User: What is the target, and where does the binder sit on it?

Model: The target is a SPOR domain-containing protein from Xanthomonadaceae, and the sequence may cover just one domain. The site spans two helices and the neighbouring loops and strands.

User: Here are the sequences. The binder is a nanobody of 119 residues.

Target: MAAAPKTSPTVPTPAPVPERCASLGPYPARADADAALARIRGQATRSSVREDKDAGVSTFRVMLPNVGDRAAAQALVKRIAAAGIGDYYVIAQGEDNSVALGQYQSRERAERRQASLVSAGFPAQLLPSGTGQSRWWIDVRSASAPTALQGAAGATRQRSLDCSALR

Starting design: QVQLVESGGGLVQAGGSLRLSCTASGRTSSIVYMAWFRQAPGKEREFLATVFWGSGSIYYMDSVKGRFTISRDKGKNTVYLQMDSLKPEDTAVYYCTAFSYADPPPLYWGQGTQVTVSS

A model of the two together, with the target as the first chain:
């Protein structure tokens, strides 16, 4: 009798296929992304549908829109200036004046400007401007290869995604 | 001078709802906007929603759009925040603000109301 248990072939248990995370899309409407997700749902351990509101956006404006008459807008500007925040102007539109507080090509720069205004107590809005429309994406975590998921979802593109974004 | 009193905070389970209110008193004829902000411990103040008193225009941060609804009763100088589908991440002190252009033009803050969302 062989004393050694047969060294069963140490076919290593195949290493578990590490899950990968990817973004699949773009889709022109949420319903399109939802349908595509339904086609791959059995292959995903985590998934979500995400709107890319910046698709087709050329600039990001930070402003206080429709604050009221000229006196209200000027008082608001005076208080903003007293908080040490510069680079603003009033947009006069009869009885519905606005305060422009910056225009940026980067969402991140506009968000930093907006955050400083919010910290000082002003409800600044971030308003994207452009001629395009939102696009939709599917973010997935899966052991399936992203290229296989892309094909099954009918997505024209696939992008790598950090899996921490899906936890 | 304007005084702001918030109410309606409390403890709620995740998925639940709360309605906050904020009433302005004193010299309220010059209010330009009323707004809701919140601040969680260790985090920066976050804008949530505003209503401009003259125009009636309403604006939301994207993070709460669809879950939170601001409304007002202009006759009572009161603004409301209906908060639905609450998450533990919504746990914070919620502040009402008002901006008035009375001379000098001050920005007023309420003392805040605690909202705690348990998981």

How do they meet?

Model: All structures here, and every gain, loss or lack of change, are computed rather than measured. Numbering runs sequentially along each chain, not by an antibody scheme.

The binder's CDR1 reaches target A72, L76, G121 and P123, while CDR2 lies along target P65 to V67, P123 and Q125. CDR3 covers the helix from A72 to R79, plus G121. The binder's framework also takes part, meeting target V118, S119, G121 and P123.

User: What does V32E do to the starting design?

Model: It is predicted to be severely damaging. Binder V32, in CDR1, rests against target A72, and with glutamate the complex cannot be modelled reliably. A charged group is probably a poor partner for alanine's methyl group.

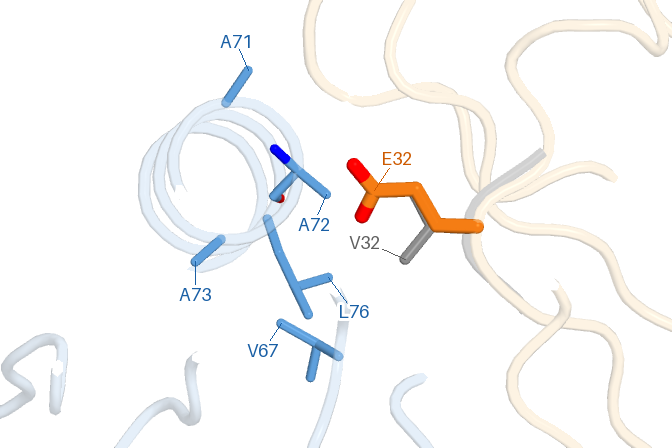
V32E laid onto the earlier pose near target V67, A72 and L76, with the old side chain gray, the new one orange and target residues blue. Only one of the repeated predictions is pictured each time, with dashes for its possible hydrogen bonds; a bond that most other predictions lack is treated as absent in the text.

User: What about S55Y, in CDR2?

Model: This design is expected to be a weaker binder. Binder S55 hydrogen-bonds to the backbone of target N66. Tyrosine instead lies against target G68, E95 and D96 and bonds to the E95 backbone. The new contacts apparently do not make up for the short polar link to N66.

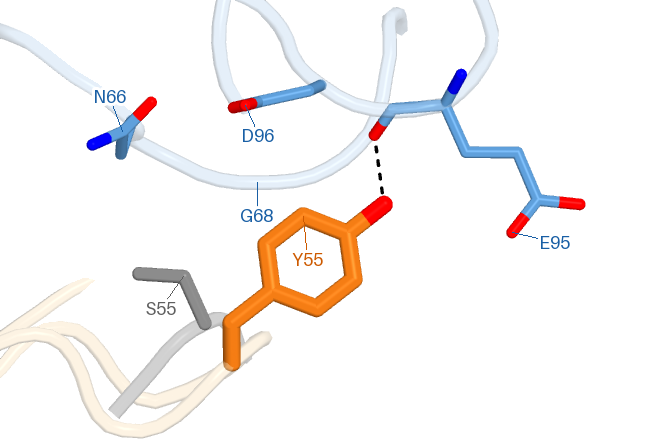
S55Y with target N66, G68, E95 and D96.

User: And I58T together with A102S?

Model: The pair is expected to reduce affinity. Neither binder I58 in CDR2 nor A102 in CDR3 has a steady target contact, and afterwards T58 only grazes target Q125 while S102 still makes none. However, binder Y59 gives up its packing with target P65 and its hydrogen bond to N66, bonding instead to Q114 and the L126 backbone. That shift may explain the loss, though it cannot be assigned to either mutation.

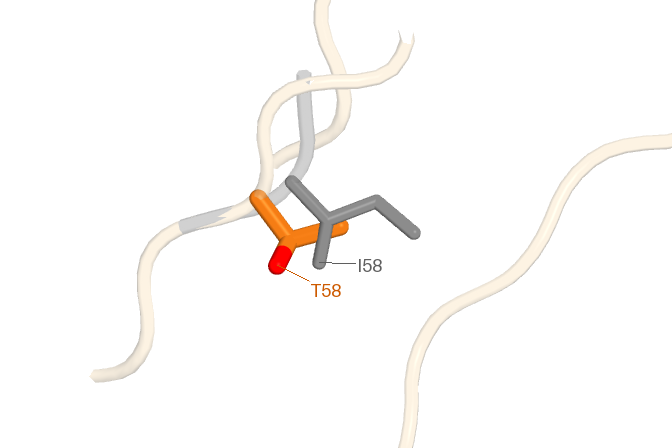
I58T, with no target residue close enough to be drawn.

User: How do T50K and F52Y fare together?

Model: They give a much poorer predicted binder. In CDR2, binder T50 sits against target P123 and F52 against V67, and the mutated design has no dependable placement. Both partners are nonpolar, so the lysine's charge and length or the tyrosine's hydroxyl could be responsible.

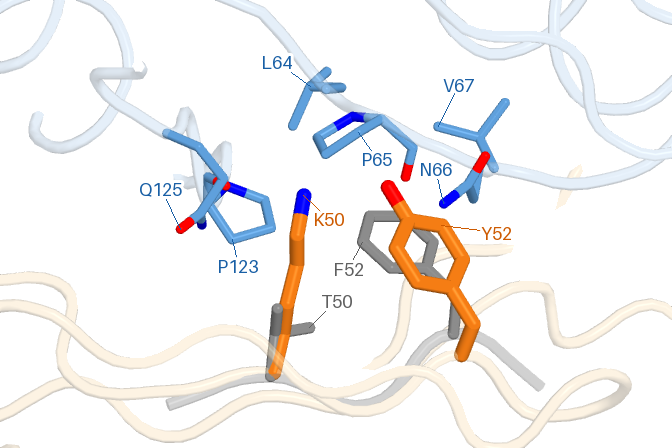
T50K and F52Y laid onto the earlier pose, near target P65, N66, V67 and P123.

User: What happens with L107Y?

Model: A large drop in affinity is expected. Binder L107, in CDR3, nestles against target G121, and with tyrosine the binding mode becomes uncertain. Glycine has no side chain, so this contact is with the target's backbone, where a rigid ring may fit less well than leucine.

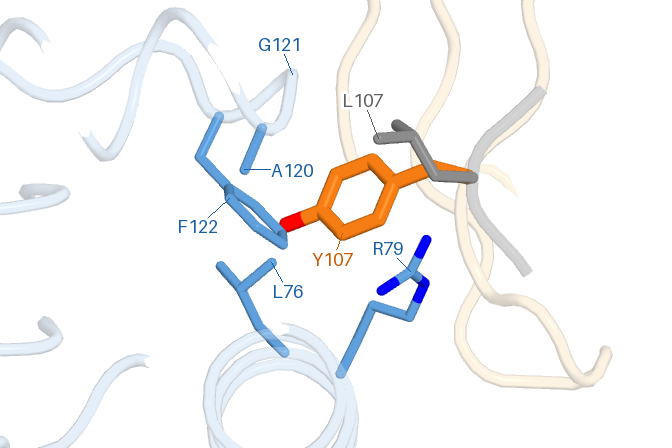
L107Y laid onto the earlier pose, near target R79, G121 and F122.

User: And V32P?

Model: That design is expected to be a far weaker binder. No trustworthy complex emerges to show what replaces valine's contact with target A72. Proline is nonpolar, but it restricts the backbone and lacks an amide hydrogen, so it may distort CDR1.

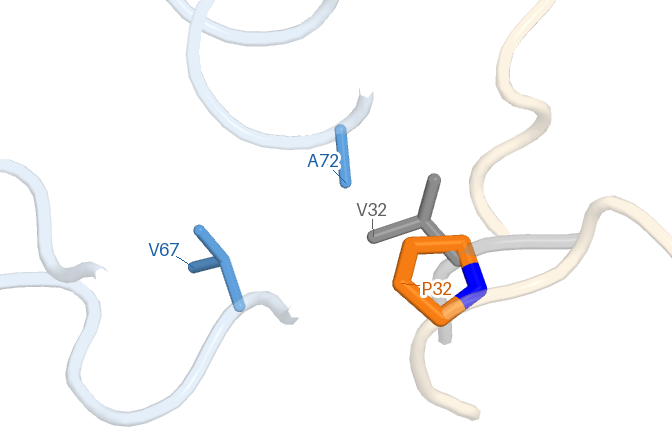
V32P with target V67 and A72.

User: What about its neighbour, with Y33M?

Model: The mutation is predicted to be highly damaging. Binder Y33 touches target L76 and P123 and hydrogen-bonds to the G121 backbone. Methionine leaves the docking unresolved. It keeps some hydrophobic bulk but has neither ring nor hydroxyl, which suggests that bulk alone is not enough.

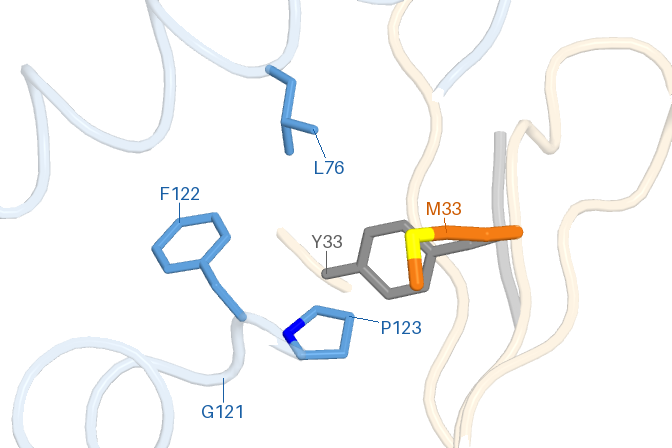
Y33M laid onto the earlier pose, near target L76, G121 and P123.

User: How does Y59S do?

Model: It is expected to reduce affinity sharply. Binder Y59, in CDR2, lies against target P65 and Q125 and hydrogen-bonds to N66. The serine design cannot be placed with confidence. Serine has a hydroxyl too, but is probably too short to deliver it to the same spot or to fill the ring's space.

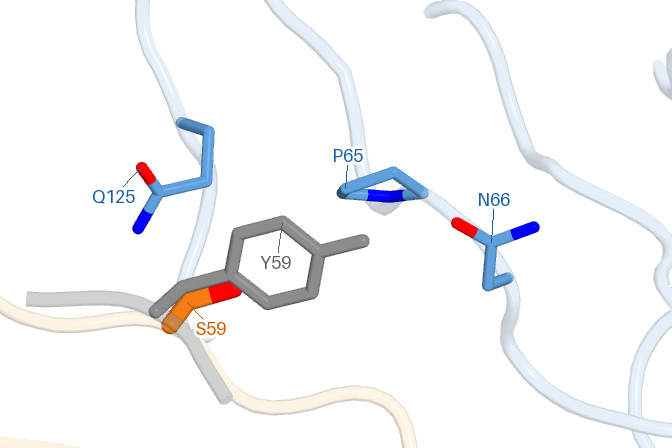
Y59S with target P65, N66 and Q125.

User: And Y59F?

Model: This is also a much poorer predicted binder, with no reliable arrangement on the target. Phenylalanine keeps the ring and removes only the hydroxyl, the likely partner of target N66. Together with Y59S, it suggests that the position needs both the ring and the polar tip.

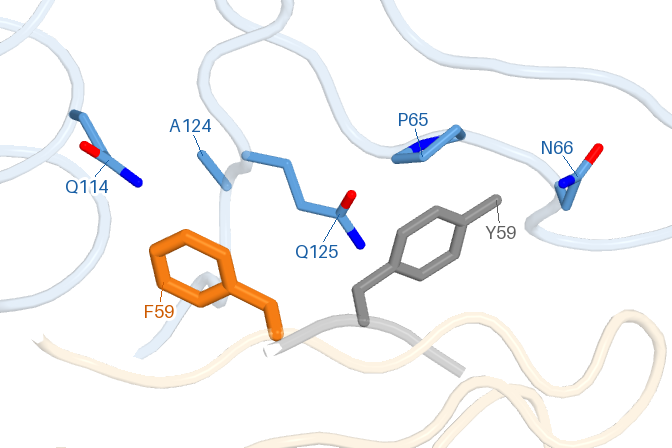
Y59F with target P65, N66, Q114 and Q125.

User: What does L107E do?

Model: It is predicted to be very damaging. Leucine's contact with target G121 gives way to a complex too uncertain to interpret. Target R79 is nearby, but any attraction to it may be outweighed by the cost of putting a charge where leucine covers the backbone.

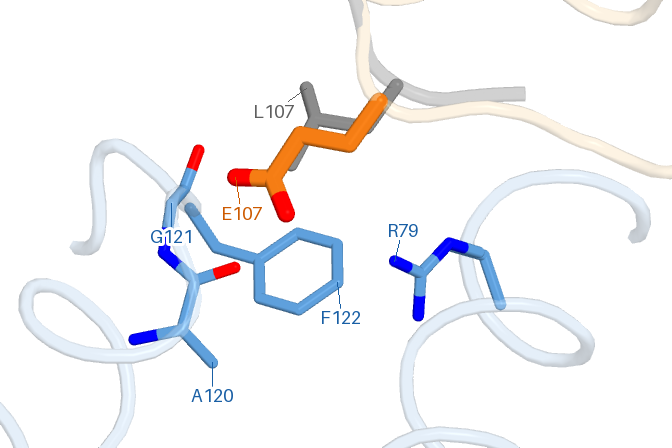
L107E laid onto the earlier pose, near target R79, A120 and G121.

User: What about P105Y, also in CDR3?

Model: It is predicted to be tolerated, with essentially no change. Binder P105 only brushes target R79, whereas tyrosine leans on A75 and K78 and hydrogen-bonds to K78. There is apparently room for a ring, but the added contacts bring no net gain. The starting design remains the best design so far, with none of these mutations kept.

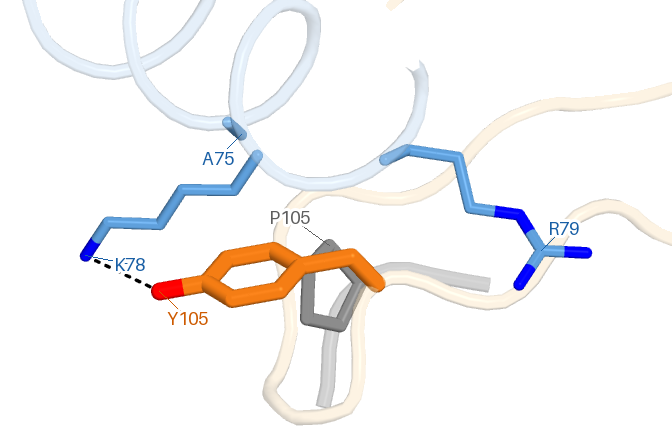
P105Y with target A75, K78 and R79.

User: And F99L combined with L107W?

Model: The combination is expected to be a far weaker binder. In CDR3, binder F99 covers target A75, L76 and R79, and L107 meets G121. With both changed, no credible binding mode is found. Tryptophan may fit poorly, as tyrosine seems to, but this design cannot separate the mutations.

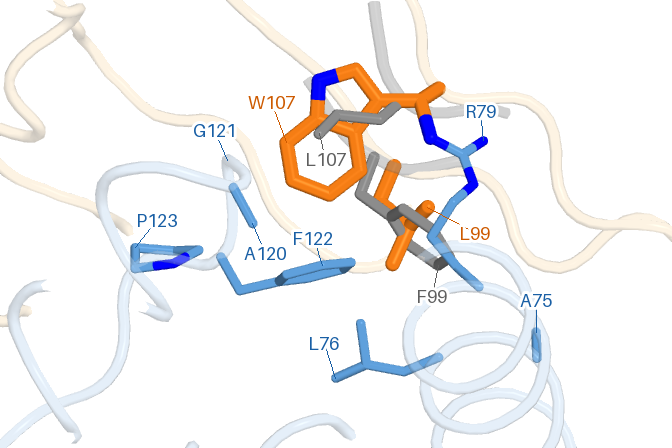
F99L and L107W with target A75, L76, R79 and G121.

User: How about Y33P with S55T?

Model: A steep loss of affinity is expected. The original binder residues hydrogen-bond to the target's backbone, Y33 at G121 and S55 at N66, and the new design has no well-defined position. Threonine keeps a hydroxyl, whereas proline removes the tyrosine side chain and constrains CDR1. Proline is the likelier cause, though that is not isolated.

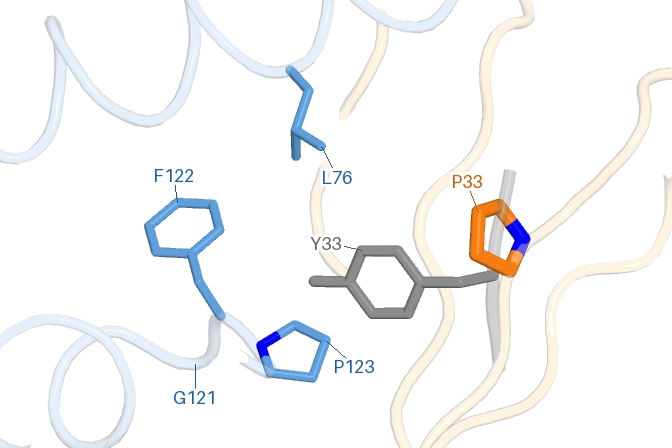
Y33P laid onto the earlier pose, near target L76, G121 and P123.

User: What does F99S do?

Model: It makes a much poorer predicted binder, whose contacts cannot be read reliably. Phenylalanine shields target A75, L76 and R79, a patch of helix with considerable hydrocarbon surface. A small polar serine probably leaves that patch uncovered.

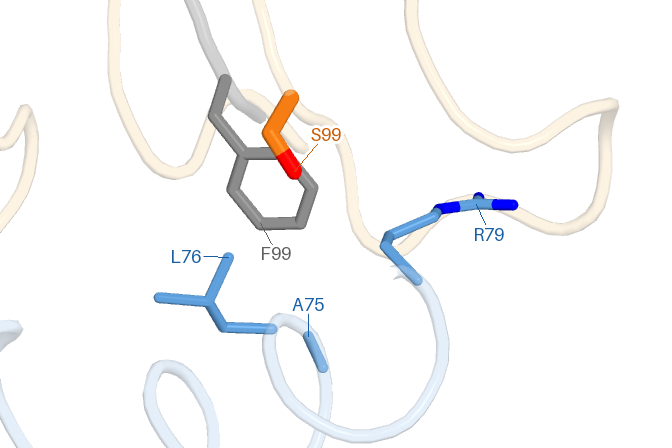
F99S with target A75, L76 and R79.

User: And V32I with Y101K?

Model: This pair is predicted to be advantageous. Binder I32 keeps valine's contact with target A72. In CDR3, Y101 lies against target A72 and A75, while K101 only skims D69, A71 and A75. Elsewhere, binder D103 gains a salt bridge with target K78, and binder P105 settles against A75 and K78.

The benefit may come from CDR3 sitting better on the helix, although neither mutation can be credited alone. Both are carried forward in what is now the best design so far.

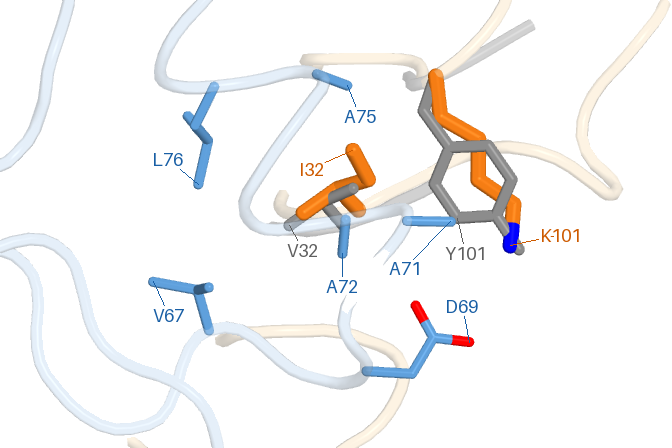
V32I and Y101K with target D69, A71, A72 and A75.

User: What does F99L alone do to that design?

Model: It is expected to enhance affinity. Binder L99 keeps phenylalanine's contacts with target L76 and R79 but not A75. Binder F37 now reaches target F122, M61 meets Q114 and K101 meets A72, while Y33 loses touch with L76. A smaller side chain that is still hydrophobic may let the surfaces settle together.

F99L is kept, making this the best design so far. It also points to tryptophan as the problem in the F99L and L107W pair, though that design lacks V32I and Y101K.

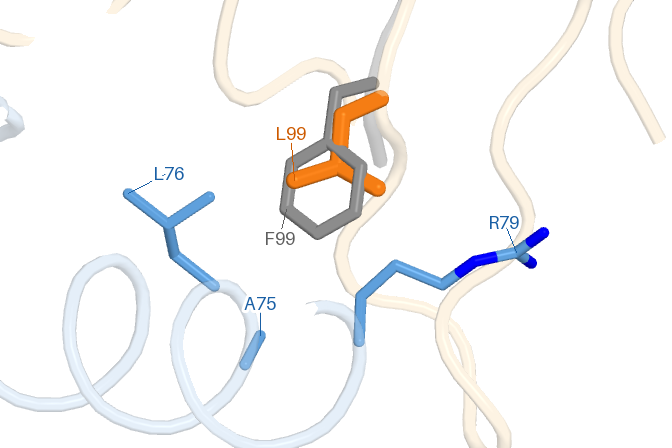
F99L with target A75, L76 and R79.

User: What about adding P106K and L107F?

Model: The result is expected to be a much weaker binder than the best design so far. Binder residue 106 only grazes target R79, as either proline or lysine. F107 keeps the G121 contact and adds R79 and F122, but binder F37 loses target V118 and F122, and M61 loses Q114. The ring may push the framework away, though losing proline's rigidity or placing lysine near R79 could also contribute.

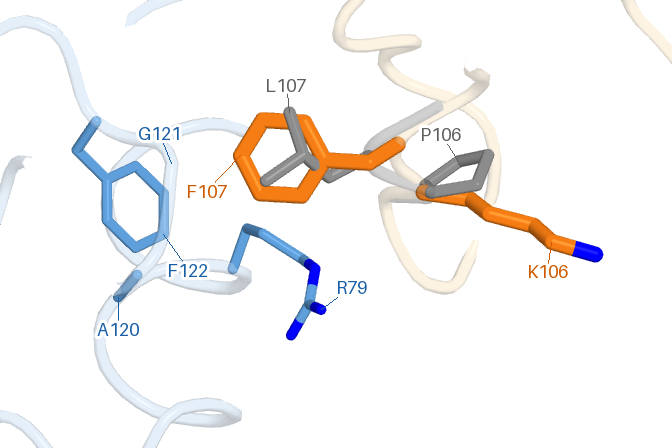
P106K and L107F with target R79, G121 and F122.

User: And L107A?

Model: Compared with the best design so far, it is predicted to be severely damaging. Alanine loses leucine's contact with target G121 and makes only a glancing one with R79. It is probably too short to fill the space, so smaller, charged and aromatic replacements all appear to fit less well than leucine.

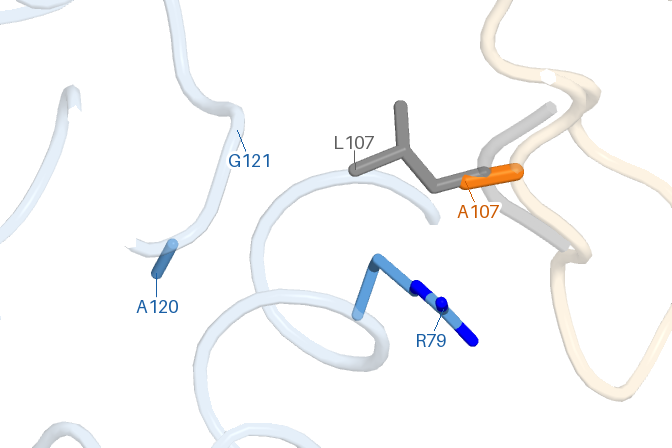
L107A with target R79, A120 and G121.

User: Which design is best overall?

Model: The one carrying V32I, F99L and Y101K. It is expected to be a much stronger binder than the starting design, although its modelled interface is only moderately confident.

Final design: QVQLVESGGGLVQAGGSLRLSCTASGRTSSIIYMAWFRQAPGKEREFLATVFWGSGSIYYMDSVKGRFTISRDKGKNTVYLQMDSLKPEDTAVYYCTALSKADPPPLYWGQGTQVTVSS

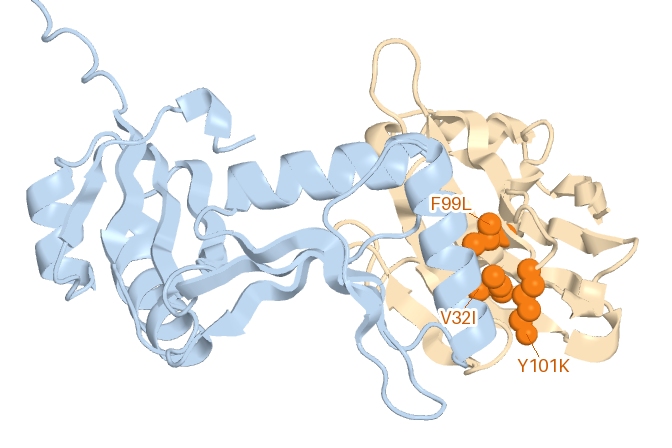
The whole final complex, with the target pale blue, the binder pale orange and the side chains that differ from the start as orange spheres.

User: What does this target want from a binder?

Model: The predictions favor close-fitting hydrophobic side chains, supported by well-placed polar groups. Along the target helix from A72 to R79, they favor a branched nonpolar residue at binder position 32 and leucine at 99, which does better than phenylalanine. Binder D103 pairs with target K78, and lysine at 101 is favored in company with I32. Position 105 accepts proline or tyrosine in the starting design.

Around target G121 and P123, they favor binder Y33 and L107. Framework residues F37, R45, F47 and W109 also meet the stretch from V118 to P123, though no mutation tests them. At target P65 to V67, they favor binder Y59 with its hydroxyl and the small S55, with T50 and F52 kept against the nonpolar P123 and V67.

The changes to avoid, by these predictions, are glutamate or proline at binder position 32, a small polar residue at 99, tyrosine at 55, and replacing Y33, Y59 or L107. Extra contacts at one position are not enough, and the predictions favor changes that also preserve the fit of the surrounding loops and framework.